# Side-chain swaps in a nanobody against a Trichinella protein

The target is a putative immunoglobulin domain protein from Trichinella, possibly a single domain of it.

Target sequence: MWLKENVSVTALSSAEMRGELQLRCDAEGYDEPLYRWYHNGHRLRRSERVTWRGRRLTVHAVTVHDNGVYSCEAENSAGIVRSFEDYVLSLPVR

Starting nanobody, numbered sequentially like the target: DVQLVESGGGLVNPGGSLRLSCAASGRPFSSYNVGWFRQAPGKEREFVVAIYRDGRTSDAVSLEGRFTISRDNAKNTVYLQINSLRPEDTAVYYCASSRYILRNGTISEKHVDYWGQGTLVTVSS

A model of the two together, with the target as the first chain:
Amino acid sequence: MWLKENVSVTALSSAEMRGELQLRCDAEGYDEPLYRWYHNGHRLRRSERVTWRGRRLTVHAVTVHDNGVYSCEAENSAGIVRSFEDYVLSLPVR
Amino acid sequence: DVQLVESGGGLVNPGGSLRLSCAASGRPFSSYNVGWFRQAPGKEREFVVAIYRDGRTSDAVSLEGRFTISRDNAKNTVYLQINSLRPEDTAVYYCASSRYILRNGTISEKHVDYWGQGTLVTVSS
């Protein structure tokens, strides 16, 4: 069992006001990792607007309140590793 | 940059207690697992105990429950309570933070992101 220490967050789409933010947690490990998502250091919880499946996070209908730093954490039987390269959402503020 | 500052070390009698503190500046501790290492004179630095980001704990050495780690994210500080001190506990104690923690609850030195300067604990004989 192994888990590489280099973990990063990759944006799968450009986010626009009221659009979708789609991110992927890029981690390498065996067995397949479980993933957790964080916004500004706070653990994200599933909701109507915030969903994930495996390594992919979707935030629906984004607003300026969703701005900030998105990070992930990968865990398997070898260990737990937090992303080093995070994603920063910066929607314009009126 | 993150800077880690340990405090609370000193000279104590056998059977005494100490509480070590590790305060972080720069970035919040809430993003890191935090561990304590120690290095006795003439010995290699060894892992003592760690606390996960989520508050779970483990240790690599059976210390008969004498070492308790805790975190206070509001104060950006981690504590190590050492009870029933023995002369063998004499060492420099280092705080360490890491994004990576092994499944057995230990932090490998190669994965440490930031080290503190160390605080000396001396248990008189």

All structures and effects on binding described here come from computational prediction, not measurement.

## Trial 1: D113K

The starting nanobody is the first parent sequence, the running best against which a trial is compared. D113K reverses the charge of a CDR3 residue that has no steady target contact. Predicted affinity decreases, and the swap is dropped. The variant has no reliable modelled pose, and the contacts do not explain the loss.

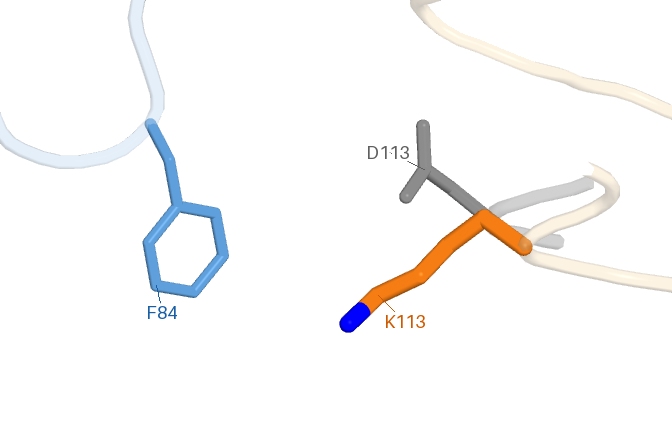
The nanobody swap D113K near target F84, with the old side chain in gray, the new one in orange and target residues in blue. Only one of the repeated predictions is pictured each time, with dashes for its possible hydrogen bonds; the discussion ignores those that don't recur across predictions.

## Trial 2: S31K and Y100M

In CDR1, S31 hydrogen-bonds to target R82. In CDR3, Y100 lies against target L3, E5 and V81 and hydrogen-bonds to the L3 backbone. Together, S31K and Y100M are predicted to strengthen binding, and both enter the parent sequence.

K31 forms a salt bridge with target D86, rests on F84 and hydrogen-bonds to its backbone. M100 keeps the tyrosine's packing partners. Nanobody Y32 gains contact with target F84, while nanobody R53 loses its salt bridge to target E73. Better coverage of the F84 loop may account for the gain, but neither swap is isolated.

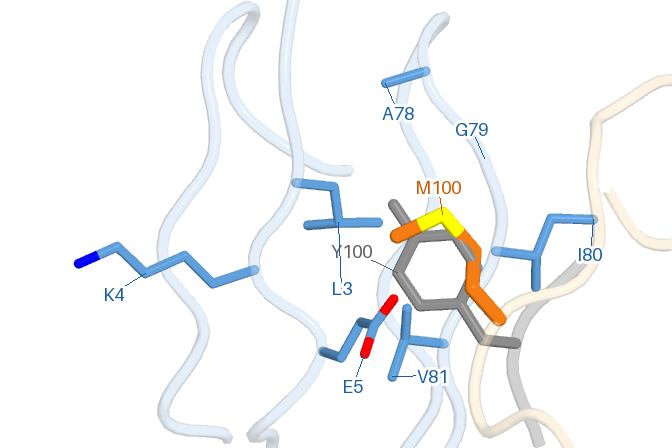
Y100M among target residues including L3, E5 and V81.

## Trial 3: R53N, I101Q, L102I and R103Y

R53, in CDR2, lies against target R82 and hydrogen-bonds to the S83 backbone. In CDR3, I101 pairs its backbone with target I80, L102 grazes A78 and G79, and R103 forms a salt bridge with E75. With all four swapped, the nanobody is expected to be a much weaker binder, and the set is discarded. The complex cannot be placed with confidence, and no single swap can be blamed.

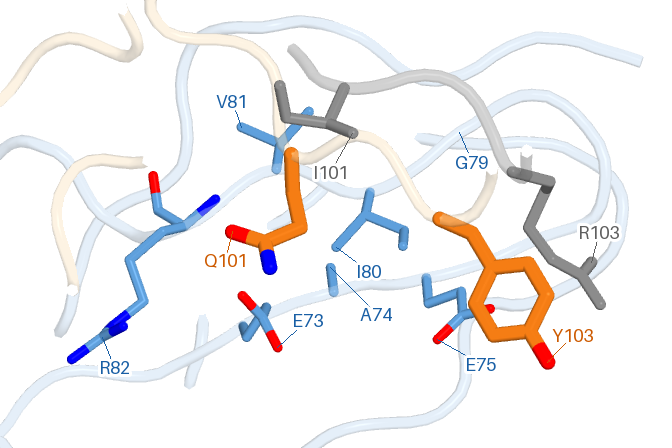
R103Y and I101Q, superimposed on the parent pose, near target E75, G79 and I80.

## Trial 4: M100L

M100 sits against target L3, E5 and V81. Leucine here is predicted to weaken binding greatly, so methionine stays. No dependable pose emerges. Since both tyrosine and methionine fit, the site may need more reach than the shorter, branched leucine offers.

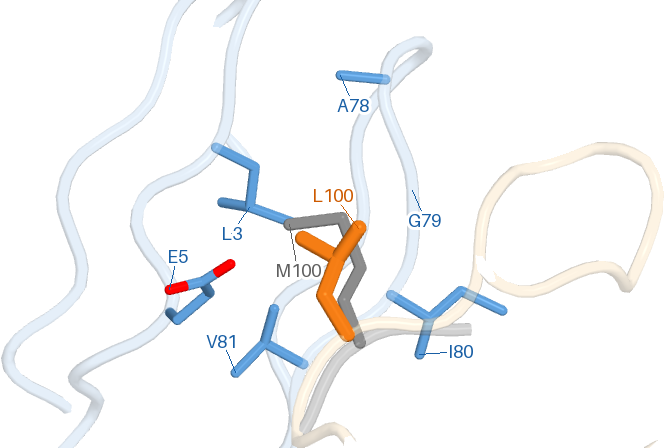
M100L beside target L3, E5 and V81.

## Trial 5: I101T

I101 hydrogen-bonds to I80, on a target strand, backbone to backbone. With threonine, predicted affinity is essentially unchanged, and the swap is not adopted. T101 keeps the bond, and nanobody R103 adds contact with target G79. A main-chain interaction probably tolerates this exchange between two β-branched residues, both well suited to an extended backbone.

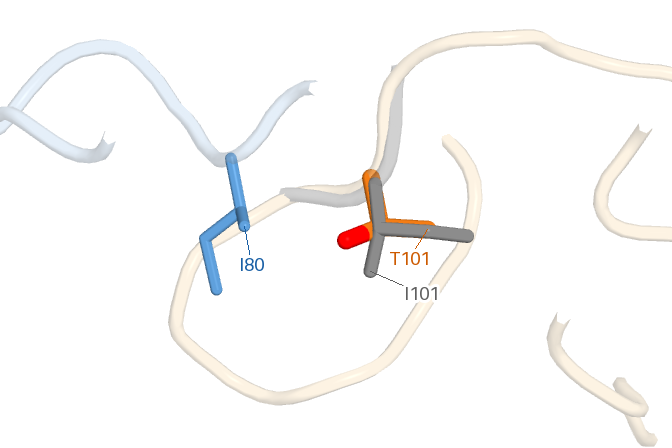
I101T opposite target I80.

## Trial 6: Y32L

The CDR1 residue Y32 rests against target F84. The leucine variant is predicted to bind far more weakly and is set aside. Its placement on the target is uncertain. A flat aromatic ring plausibly supports the target phenylalanine better than a smaller aliphatic group does.

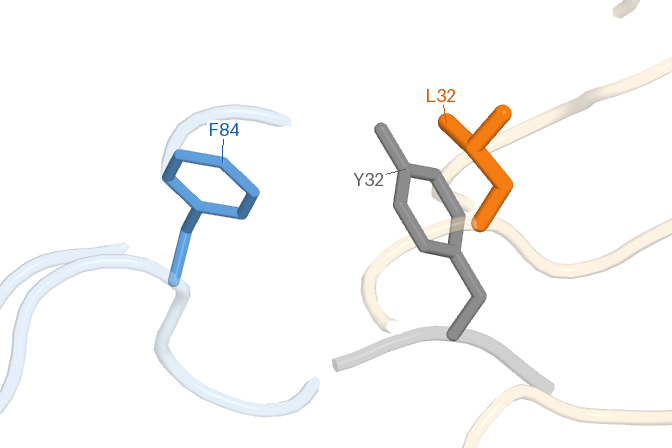
Y32L next to target F84.

## Trial 7: R103S

Besides its salt bridge to target E75, R103 lies along E75 and S77 and hydrogen-bonds to the N76 backbone. Predicted affinity decreases sharply with serine, and the parent sequence is retained. No convincing pose is found. Serine gives up both the charge and most of the packing surface, and either loss could matter.

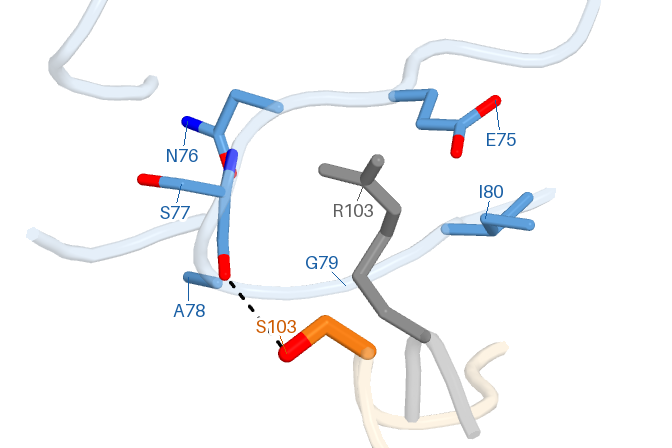
R103S beside the target segment from E75 to I80.

## Trial 8: K31G and D54P

K31 engages target F84 and D86, whereas D54, in CDR2, only brushes target R82. K31G with D54P is expected to give a much weaker binder, and neither is kept. The binding mode is unresolved. Glycine removes the side chain that reaches D86, and proline could distort CDR2, but the effects cannot be separated.

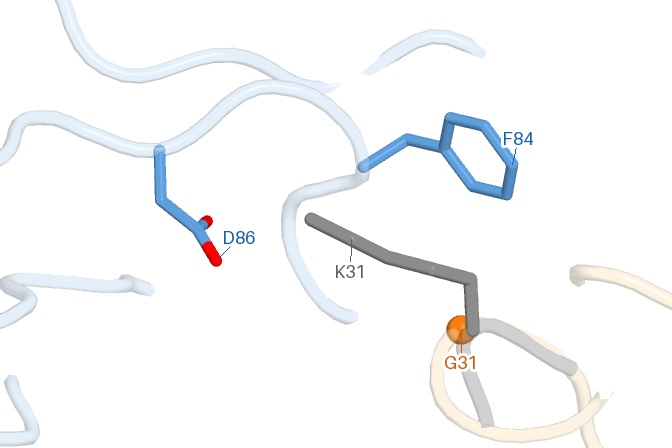
K31G, superimposed on the parent pose, with target F84 and D86.

## Trial 9: R53W

R53 hydrogen-bonds to the target S83 backbone and presses against target R82, bringing like charges together. R53W is predicted to strengthen binding greatly, and the variant becomes the parent sequence.

W53 spreads over target Y38, G41, E73 and R82 and hydrogen-bonds to E73. The neutral indole probably suits this mixed aromatic and charged surface because it offers a broad face and a hydrogen-bond donor without repelling R82. The gain comes despite new like-charge approaches of nanobody K31 to target R82 and nanobody R56 to target R36.

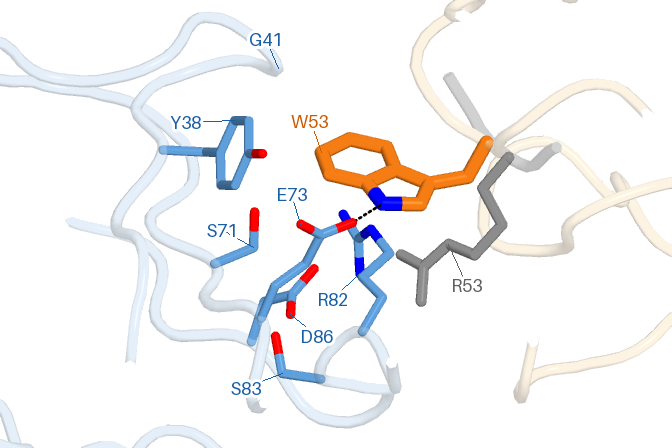
R53W among target residues including Y38, G41, E73 and R82.

## Trial 10: W53R, D54N, R103P and D113S

W53 covers the target surface around Y38 and R82, and D54 lightly touches target Y38 and G41. R103 lies on target E75 and S77, while D113 sits near the like-charged target E5. Swapping all four causes a large decrease in predicted affinity, so none is carried forward. The variant lacks a trustworthy pose. Undoing the tryptophan swap probably contributes, and the other swaps cannot be judged individually.

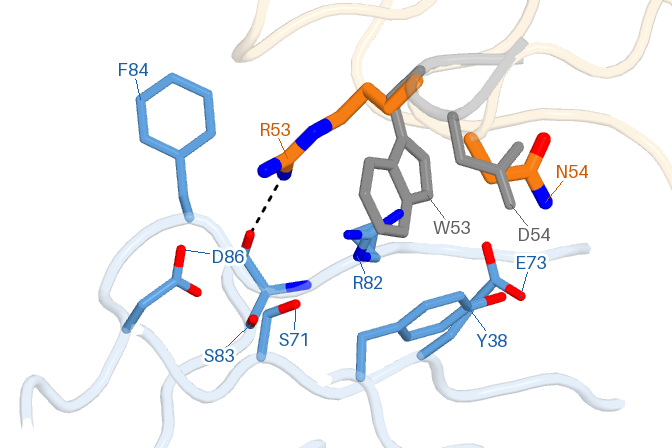
W53R and D54N near target Y38, E73 and R82.

## Trial 11: K31W, W53K, R56V and M100V

Here K31 contacts target R82, F84 and D86, and W53 covers Y38 and its surroundings. R56, in CDR2, forms a salt bridge with target E73, and M100 touches target L3 and V81. The combined variant is predicted to bind much more weakly and is discarded. It has no well-defined pose. Several contact sites change at once, though the result fits a preference for tryptophan at 53 and a long side chain at 100.

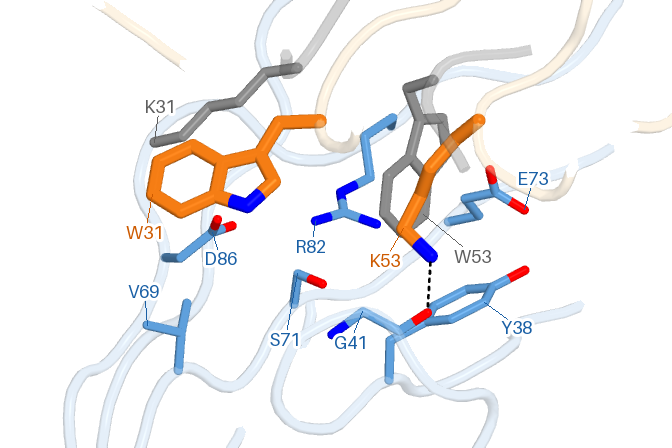
W53K and K31W near target Y38, E73, R82 and D86.

## Trial 12: R99T

R99, in CDR3, hydrogen-bonds to target N6 and leans on F84. Threonine is predicted to weaken binding substantially, so arginine remains.

T99 pairs its backbone with target R82 but no longer packs against F84. Despite some new contacts elsewhere, nanobody K31 loses its salt bridge to target D86 and nanobody R103 leaves target E75. A small polar residue may support the F84 loop poorly, letting the interface shift.

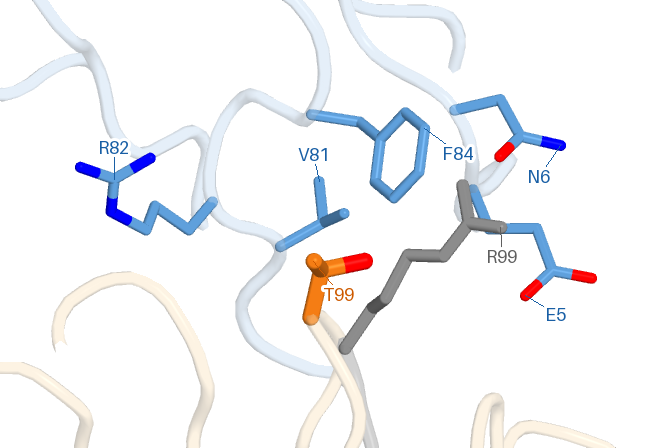
R99T near target N6, R82 and F84.

## Trial 13: K31R

K31 lies against target R82 and F84, hydrogen-bonds to the F84 backbone and pairs with D86. The arginine variant is expected to be a weaker binder and is not kept.

R31 preserves these contacts except the D86 salt bridge, and a new bridge from nanobody R99 to target E5 does not compensate. Positive charge alone seems insufficient: lysine's compact tip may meet D86 more readily.

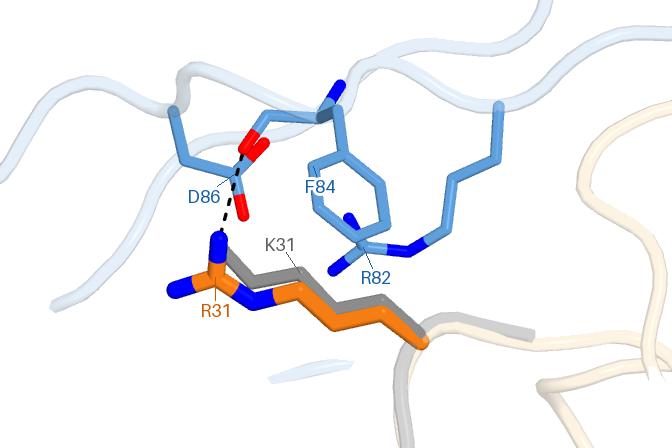
K31R with target R82, F84 and D86.

## Trial 14: W53L and D54N

W53 packs against target Y38, G41, E73 and R82, with D54 at the fringe of Y38 and G41. Predicted affinity decreases steeply with W53L and D54N, leaving the parent sequence in place. The modelled pose is unreliable. Leucine lacks the indole's area and its donor for E73, making it the likelier cause, although it is not tested alone.

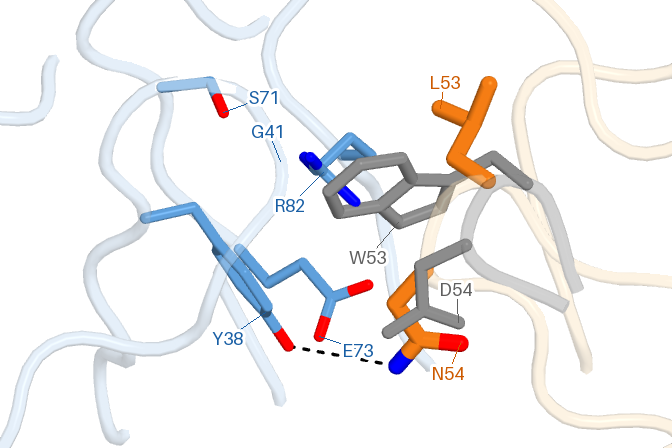
W53L and D54N facing target Y38, G41, E73 and R82.

## Trial 15: R99V

This trial returns to R99, which contacts target N6 and F84. Valine leaves predicted affinity about the same and is not adopted. V99 gives up the N6 hydrogen bond but packs against target E5 and F84. Because the similarly shaped threonine fares much worse, nonpolar contact here appears to matter more than positive charge.

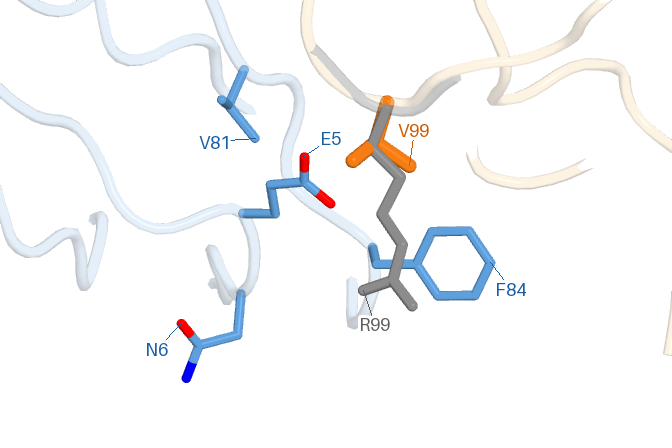
R99V beside target E5, N6 and F84.

## Trial 16: R56Y

R56 pairs with target E73 while sitting close to the like-charged target R36. With tyrosine, the nanobody is predicted to bind far more weakly, and arginine is retained.

Y56 makes no steady target contact, and nanobody K31 loses its packing against target R82. Tyrosine apparently supplies nothing in place of the arginine's interactions, though the lost salt bridge may not be the whole explanation.

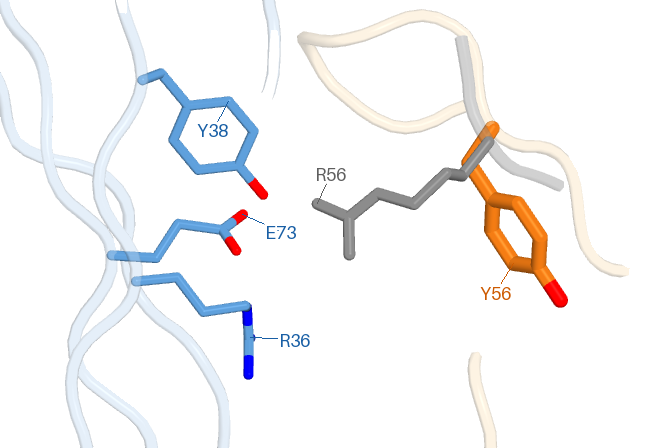
R56Y near target R36, Y38 and E73.

## Trial 17: R99D and D113N

R99 contacts target N6 and F84, and D113 lies near target E5. R99D with D113N is predicted to weaken binding markedly, and both are dropped.

D99 touches target F84 and pairs its backbone with R82, while N113 has no stable partner. Nanobody K31 and Y32 both lose their packing on F84. An acid at 99 may unsettle this region, which lies near target E5, but its effect is not isolated.

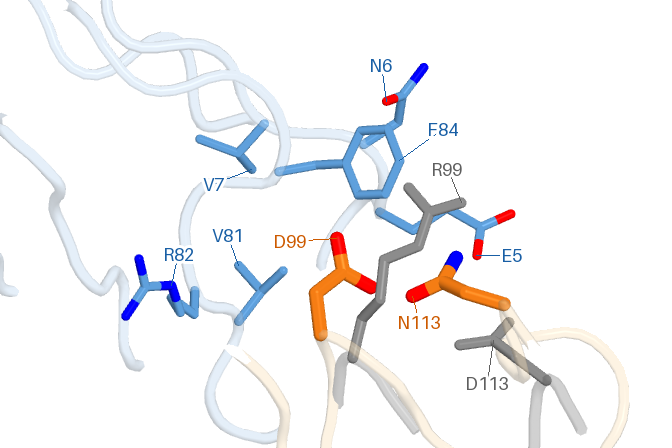
R99D and D113N near target E5, R82 and F84.

## Trial 18: R103P

In the current parent sequence, R103 lies against target E75 and S77 without its earlier salt bridge. Predicted affinity increases with proline, which is carried forward.

P103 nestles against target S77 and G79. Its ring may fit this turn and stiffen CDR3, two things serine would do poorly. Charge therefore appears dispensable here, and the same swap's benefit was probably masked by its companions in trial 10.

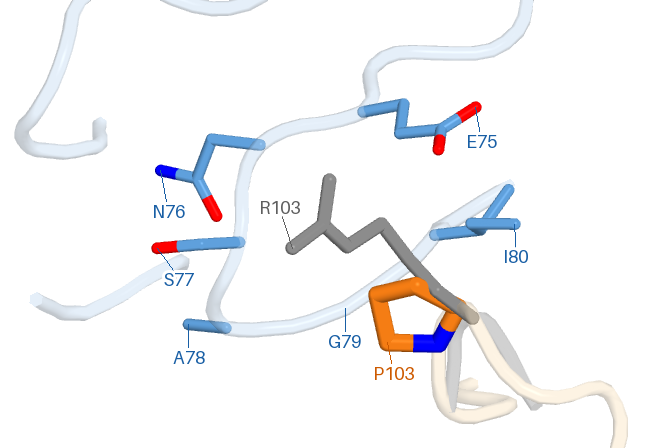
R103P at the target turn containing S77 and G79.

## Trial 19: Y52Q, D54N, I101V and D113K

In CDR2, Y52 grazes target E73 and I80, and D54 rests on target Y38. I101 packs and pairs its backbone with target I80, while D113 remains near target E5. The variant with all four swaps is expected to be a stronger binder and becomes the parent sequence.

V101 keeps both interactions with I80, whereas Q52, N54 and K113 touch the target only lightly. Nanobody R99 gains a hydrogen bond to the target R82 backbone, and nanobody R56 loses its salt bridge to target E73. Removing acids near target E5 and E73 may help, but no swap earns individual credit. D113K alone lowered predicted affinity in trial 1, so its effect may depend on context.

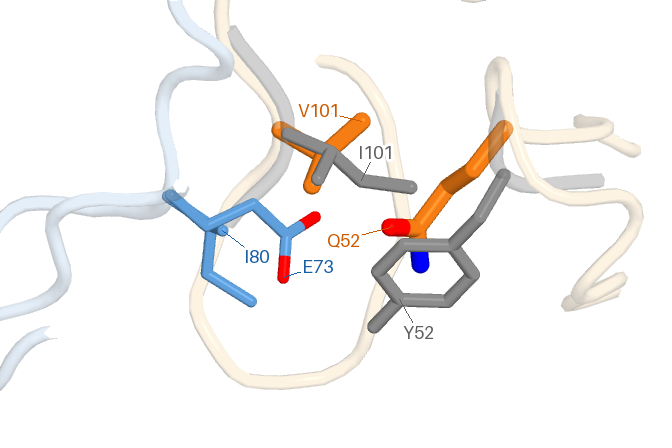
I101V and Y52Q with target I80 and E73.

## Final design and target preferences

The best design comes from trial 19 and carries S31K, Y52Q, R53W, D54N, Y100M, I101V, R103P and D113K. It has a confidently modelled interface and is predicted to bind far more tightly than the starting nanobody.

Final sequence: DVQLVESGGGLVNPGGSLRLSCAASGRPFSKYNVGWFRQAPGKEREFVVAIQWNGRTSDAVSLEGRFTISRDNAKNTVYLQINSLRPEDTAVYYCASSRMVLPNGTISEKHVKYWGQGTLVTVSS

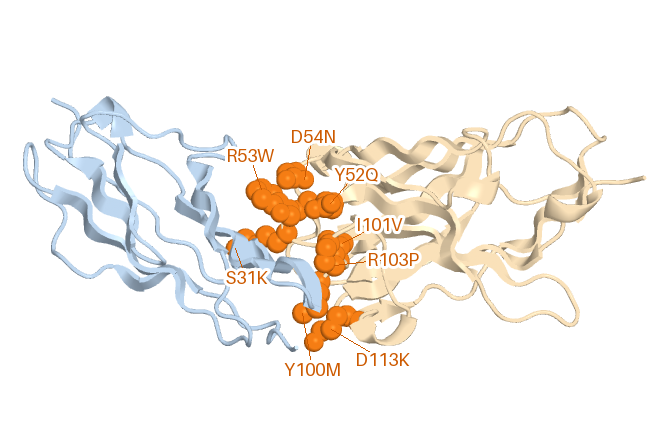
The final complex, with the target in pale blue, the nanobody in pale orange and side chains that differ from the start as orange spheres.

The predictions favor tryptophan at nanobody position 53, covering target Y38 and R82 and hydrogen-bonding to E73. Around target F84, they favor lysine at 31 to reach D86, an aromatic ring at 32, and arginine or valine at 99 for packing. Along CDR3, they favor a long side chain such as methionine at 100 against target L3, E5 and V81, a β-branched residue at 101 whose backbone pairs with I80, and proline at 103 against S77 and G79.

The single swaps to avoid, according to the predictions, are arginine at 31, leucine at 32 or 100, tyrosine at 56, threonine at 99 and serine at 103. Arginine at 53, beside target R82, is also disfavored. Overall, the predictions favor well-fitted packing with selected polar contacts over simply adding salt bridges.